The starting design is a nanobody that sits against a largely helical surface of H-NS/StpA-binding protein 2 from Kluyvera, engaging it with all three CDR loops. All structures and outcomes described here are computed predictions, untested by experiment.

Target sequence: MTVLDYLLKFRKVNSLETLEKLYDHLNYSLTSTEELINMYRAADHRRAELVSGGRLYDVGQVPKSVWRFVQ

Starting design: QVQLQESGGGLVQAGGSLRLSCAKSGRPIRLVIMGWFRQAPGKEREFVAAINLIIGSTNYADSVKGRFTILRDKGMNTAYLQMNSLEPEDTAVYYCAATKYSLEHGFRFQFWGQGTQVTVSS

The two are predicted to dock like this:
Amino acid sequence: MTVLDYLLKFRKVNSLETLEKLYDHLNYSLTSTEELINMYRAADHRRAELVSGGRLYDVGQVPKSVWRFVQ
Amino acid sequence: QVQLQESGGGLVQAGGSLRLSCAKSGRPIRLVIMGWFRQAPGKEREFVAAINLIIGSTNYADSVKGRFTILRDKGMNTAYLQMNSLEPEDTAVYYCAATKYSLEHGFRFQFWGQGTQVTVSS
């Protein structure tokens, strides 16, 4: 799965709490380095969307200023 | 809950070596980054070294580059800090730290050990 594929999966949830449960599951279950890296990037992207009031950004287009709010 | 336990601290003469270990126990959570921080008396806690457990990349504070090496035990959730050419200024409590996040855009370590004392005598 690509970064975008994981992002679309994460966009099905709308809270940080639910996102982190899904993240924890994938982080435990995935074994491929490529899949893990793609999943991590998508999860960070979705965290940035959720801390921005749910605003959606295209992959690679999260403003630098938003990343300060991702914990 | 995830727990981190440091070991390998102690007293060593200047120029000597120590190897610190940090073992993860508790919940079966994949850690992504493990690292070491240190705090000398009267000083702020400072970053020492970190390793990305997924890809193996490393980062070091300038003060320890060339002297310290961070290593991982793949699949065992253990990180090591090999400390060579130790100086009295390296005297501190060393803390293991870890996170389950990749944190390409900045990060905060979530899990911390209780610390192990390293004392370097002249």

Numbering is sequential along each chain, not by an antibody scheme. In CDR1, Pro28, Arg30 and Val32 lie across target Asn27, Tyr28, Leu30, Leu36 and Tyr40. In CDR2, Ile54 and Ile55 cover target Leu36, Ile37 and Tyr40. CDR3, from Lys100 to His105, reaches target Glu20, Tyr23, Asp24, Tyr40, Arg41, Arg47 and Trp67. Each round alters the best design so far, called the template, and is judged against it.

Round 1 changes isoleucine 54 to phenylalanine in CDR2, where the isoleucine rests against target Leu36 and Tyr40. In brief, the prediction is far worse, and the template stands. The variant cannot be placed reliably on the target, so contacts offer no explanation, though the rigid ring may be too bulky here.

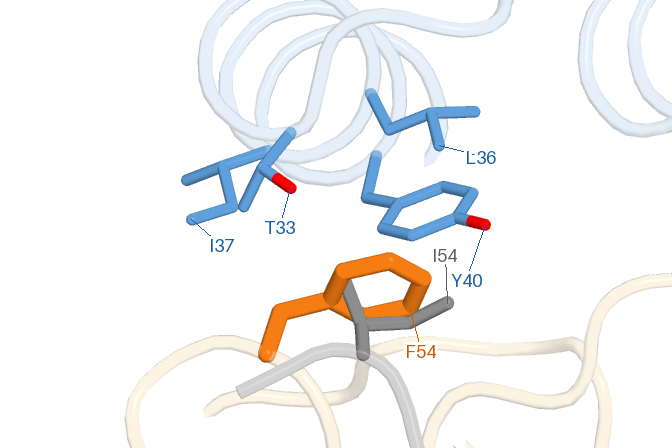
Isoleucine 54 to phenylalanine, with the old side chain gray, the new one orange, and target Thr33, Leu36, Ile37 and Tyr40 blue. Dashes in these pictures mark polar contacts in a single prediction; the description keeps to bonds found in a majority of the models.

Round 2 changes tyrosine 101 to arginine in CDR3. The tyrosine hydrogen bonds to target Glu20 and lies against Glu20, Tyr23 and Arg47. The replacement seems to help predicted binding and enters the template. Arg101 forms a salt bridge with target Glu20 and a hydrogen bond to the Gln71 backbone. These probably outweigh its closeness to the positive target Arg47 and a lost contact between binder Ile55 and target Ile37.

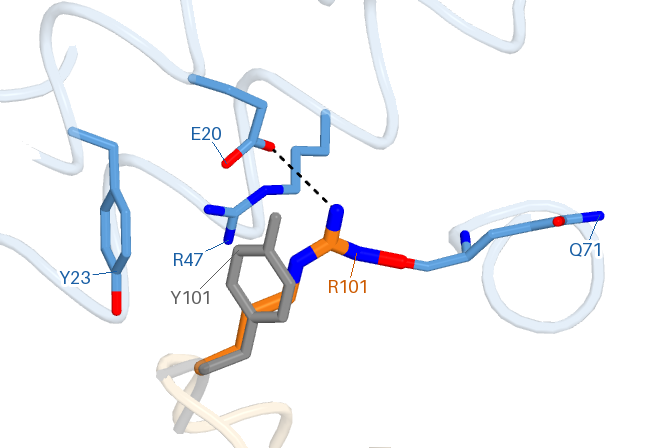
Tyrosine 101 to arginine, with target Glu20, Tyr23, Arg47 and Gln71.

Round 3 changes arginine 101 to asparagine and arginine 108 to asparagine. The former pairs with target Glu20, while the latter, also in CDR3, has no persistent partner. Predicted binding goes down, and both arginines stay. Asn101 hydrogen bonds to target Arg47 and the Gln71 backbone, and Asn108 makes no lasting contact. The lost salt bridge is a plausible cause, but the two replacements cannot be separated.

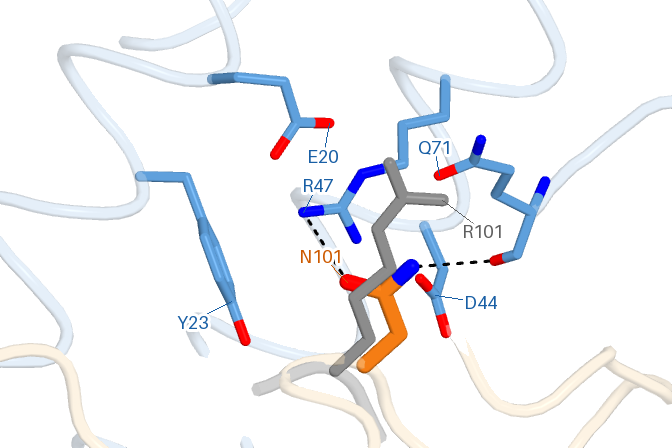
Arginine 101 to asparagine, with target Glu20, Arg47 and Gln71.

Round 4 changes serine 102 to tryptophan and leucine 103 to glycine in CDR3. In this template the serine only grazes target Asp44, and the leucine has no regular contact. In a word, the prediction is better, and both are carried forward. Trp102 lies against target Ile37 and Tyr40, and the Gly103 backbone hydrogen bonds to target Asp44. Burial of hydrophobic surface and a more flexible backbone could each contribute.

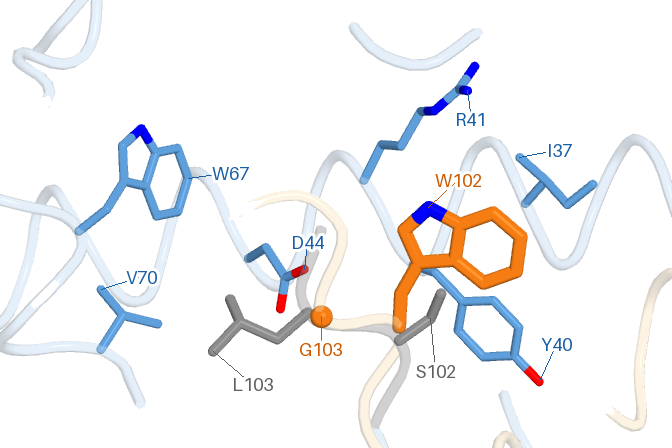
Serine 102 to tryptophan and leucine 103 to glycine, with target Ile37, Tyr40 and Asp44.

Round 5 changes glycine 103 to aspartate, at the backbone hydrogen bond to target Asp44. This appears to hurt modelled binding and is dropped. Asp103 loses that bond and finds no stable substitute, perhaps because the two carboxylates repel.

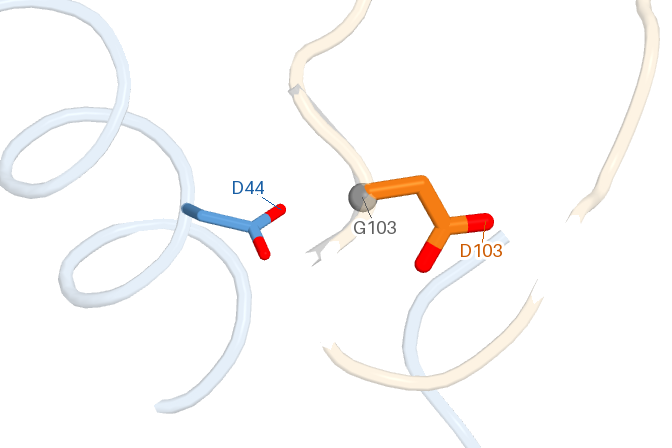
Glycine 103 to aspartate, with target Asp44.

Round 6 changes histidine 105 to valine, where CDR3 leans on target Trp67. Computed binding falls, so the histidine remains. Val105 still touches the tryptophan, but probably matches its flat ring less well. Binder Ile54 gains contact with target Ile37, and binder Glu104 gains a backbone hydrogen bond to target Asp44 while approaching its like charge.

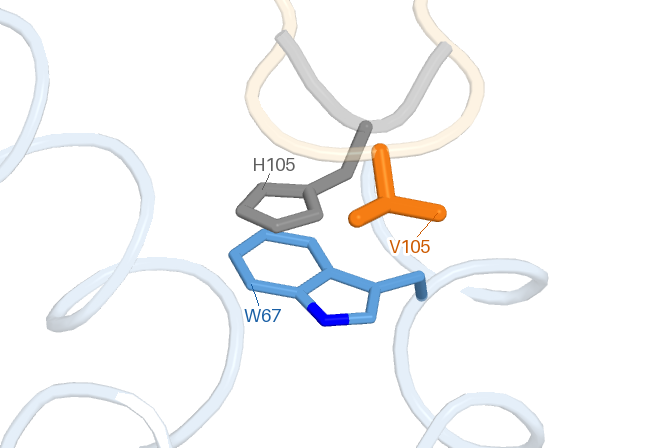
Histidine 105 to valine, with target Trp67.

Round 7 changes glycine 106 to leucine, at a CDR3 position without consistent target contact. The computed verdict, in a word, is worse, and the glycine stays. Leu106 only brushes target Trp67 and Arg68, and binder Gly103 loses its bond to target Asp44. The added side chain may reshape the loop while burying little.

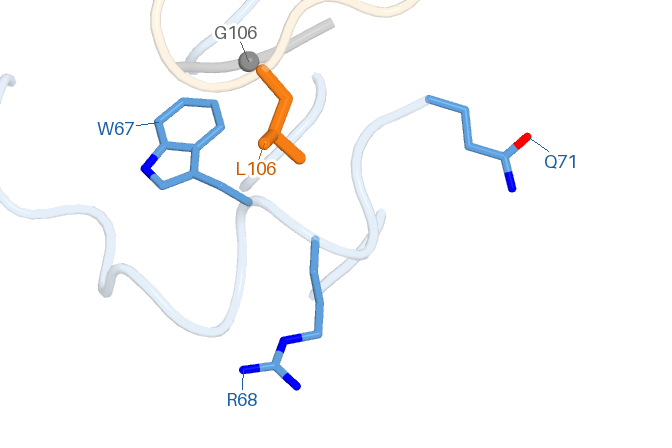
Glycine 106 to leucine, with target Trp67, Arg68 and Gln71.

Round 8 changes tryptophan 102 to serine, where the indole covers target Ile37 and Tyr40. The reversion seems to weaken predicted binding and is not kept. Ser102 touches only Tyr40, and binder Gly103 loses its bond to target Asp44, although binder Ile54 regains a contact with target Leu36 lost in round 4. With glycine still at 103, this isolates a benefit from the tryptophan, most likely its broad hydrophobic face.

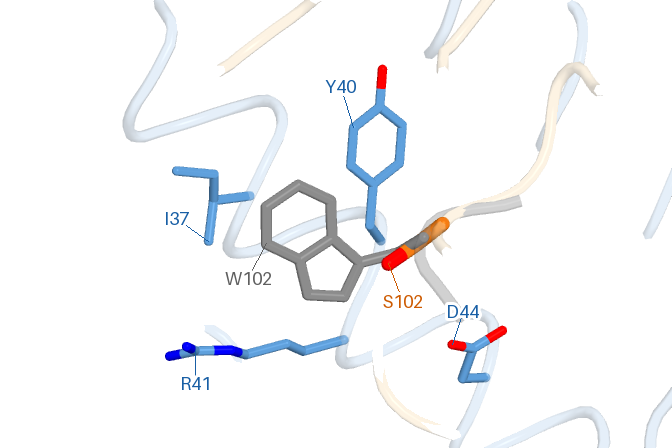
Tryptophan 102 to serine, with target Ile37, Tyr40, Arg41 and Asp44.

Round 9 changes arginine 30 to glutamine in CDR1. The arginine hydrogen bonds to the backbones of target Asn27 and Leu30, lies along Asn27 and Leu36, and bonds to Asn27 through its own backbone. Expected binding declines, and the template is unchanged. Gln30 keeps only its own backbone bond and the packing with Asn27, suggesting that it is too short. New contacts from binder Ile29 to target Asp24 and binder Lys100 to target Glu20 apparently do not compensate.

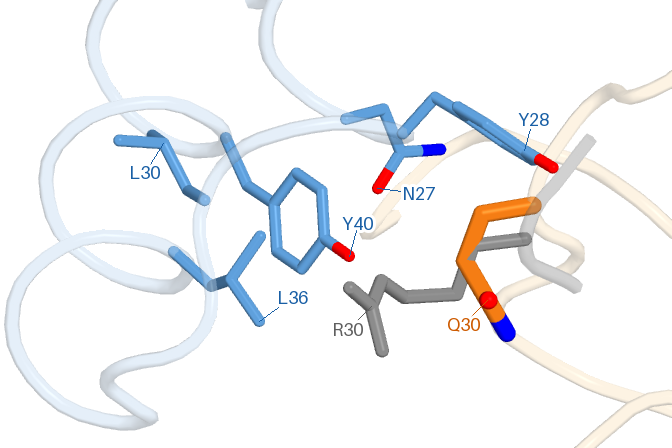
Arginine 30 to glutamine, with target Asn27, Leu30 and Leu36.

Round 10 changes arginine 101 to lysine, at the salt bridge with target Glu20 beside Arg47. This seems not to matter for predicted binding, and the arginine is retained. Lys101 preserves the salt bridge, touches target Gln71 and bonds to its backbone, while a few contacts shift elsewhere. Positive charge thus appears to be the main requirement.

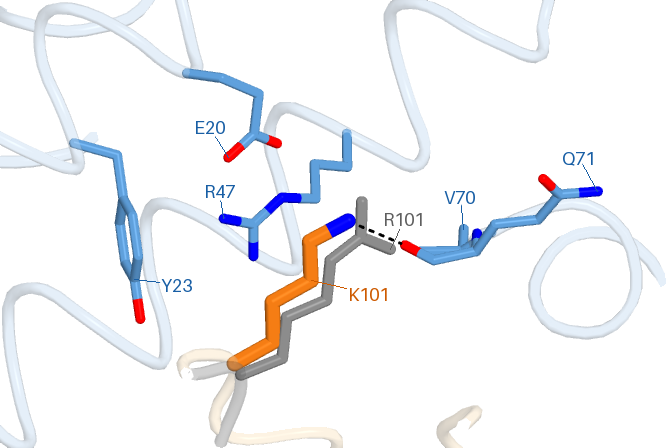
Arginine 101 to lysine, with target Glu20, Arg47 and Gln71.

Round 11 changes lysine 100 to tyrosine in CDR3. The lysine forms a salt bridge with target Asp24, and meets target Tyr23 through packing and a backbone hydrogen bond. Modelled binding drops sharply, so the lysine stays. Tyr100 keeps both Tyr23 contacts, which points to the missing charge pair as the likely cause.

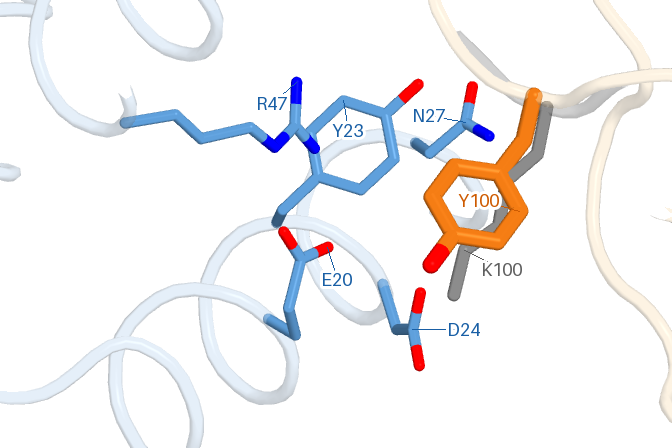
Lysine 100 to tyrosine, with target Glu20, Tyr23 and Asp24.

Round 12 changes phenylalanine 107 to leucine, at a CDR3 position with no sustained target contact. Summed up in a word, the prediction is better, and Leu107 joins the template. The leucine has no steady partner either, and binder Gly103 loses its bond to target Asp44. The contacts do not explain the gain.

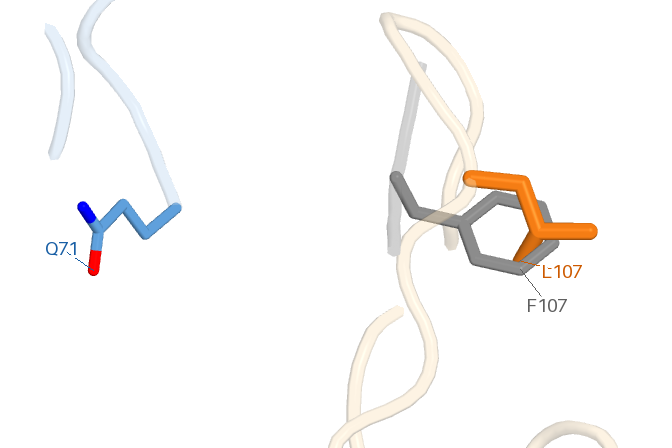
Phenylalanine 107 to leucine, with target Gln71.

Round 13 changes glycine 103 to glutamate, where the glycine now just skims target Asp44. This appears to hurt computed binding severely and is rejected. Glu103 brings its negative charge close to Asp44, and binder Glu104 adds packing against target Arg41. Repulsion would fit both acidic replacements at 103.

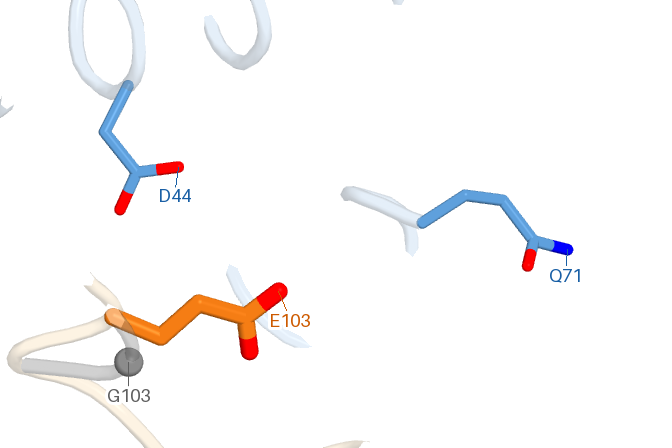
Glycine 103 to glutamate, with target Asp44 and Gln71.

Round 14 changes arginine 30 to alanine and glutamate 104 to arginine. The former engages target Asn27, Leu30 and Leu36, and the latter, in CDR3, forms a salt bridge with target Arg41. Predicted binding falls steeply, and neither is kept. No reliable placement emerges. Losing the CDR1 hydrogen bonds and setting one arginine against another are both plausible causes, and their shares are unknown.

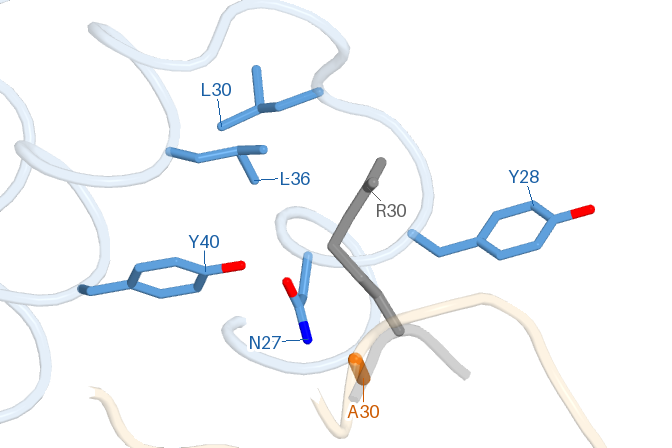
Arginine 30 to alanine, laid onto the template's pose, with target Asn27, Leu30 and Leu36.

Round 15 changes arginine 30 to glutamate, again at the contacts with target Asn27, Leu30 and Leu36. In short, the prediction is much worse, and the arginine remains. Glu30 holds on to Asn27 but loses Leu36 and both bonds to the target backbone. It touches target Tyr28, which binder Pro28 no longer does. A likely reason is that a carboxylate cannot donate hydrogen bonds to backbone carbonyls.

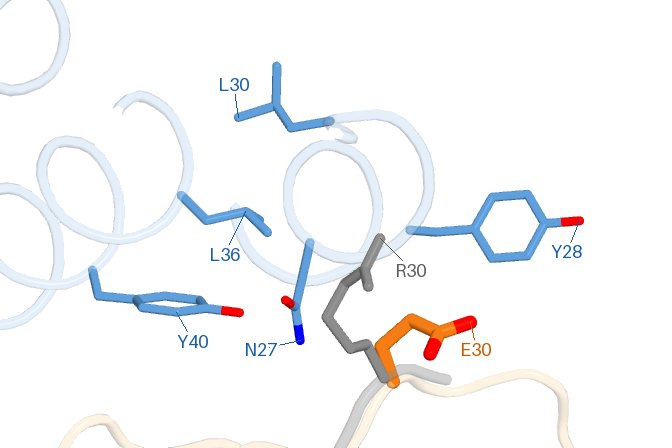
Arginine 30 to glutamate, with target Asn27, Tyr28, Leu30 and Leu36.

Round 16 changes proline 28 to glutamate in CDR1, where the proline rests on target Tyr28. This seems to make little difference to expected binding, and the template stands. Binder Glu28 lies against the same ring, suggesting that this contact does not require proline.

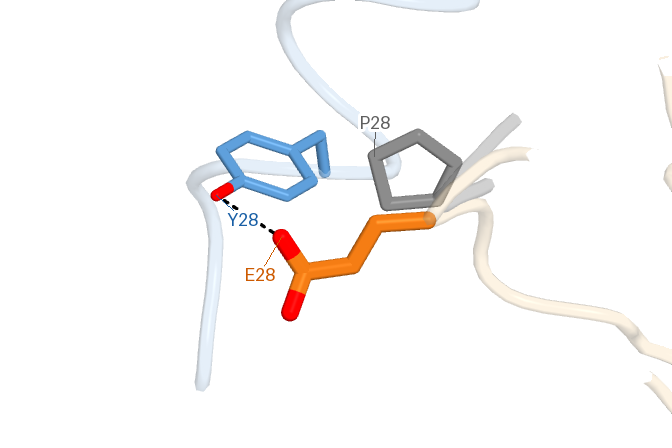
Proline 28 to glutamate, with target Tyr28.

The best design overall carries tyrosine 101 to arginine, serine 102 to tryptophan, leucine 103 to glycine and phenylalanine 107 to leucine. It is predicted to be far better than the start. Its interface is modelled with confidence and includes a hydrogen bond from binder Arg108 to the backbone of target Val70.

Final design: QVQLQESGGGLVQAGGSLRLSCAKSGRPIRLVIMGWFRQAPGKEREFVAAINLIIGSTNYADSVKGRFTILRDKGMNTAYLQMNSLEPEDTAVYYCAATKRWGEHGLRFQFWGQGTQVTVSS

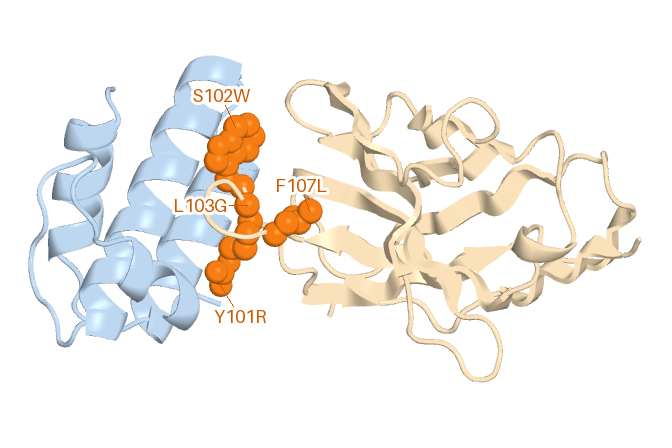
The final complex, with the target pale blue, the binder pale orange and the side chains that differ from the start as orange spheres.

The predictions favor a binder that meets the target's acidic Asp24 and Glu20 with positive charges, namely lysine at 100 and arginine or lysine at 101. They favor tryptophan at 102 over target Ile37 and Tyr40, histidine rather than valine at 105 against target Trp67, and arginine at 30 to reach the target backbone at Asn27 and Leu30. Binder Val32 on target Tyr40 and binder Glu104 opposite target Arg41 persist, although neither is varied alone. Leucine is preferred to phenylalanine at 107 for unclear reasons, and binder position 28 accepts proline or glutamate. The predictions argue against acidic side chains at binder positions 30 and 103, phenylalanine in place of Ile54, and leucine in place of Gly106.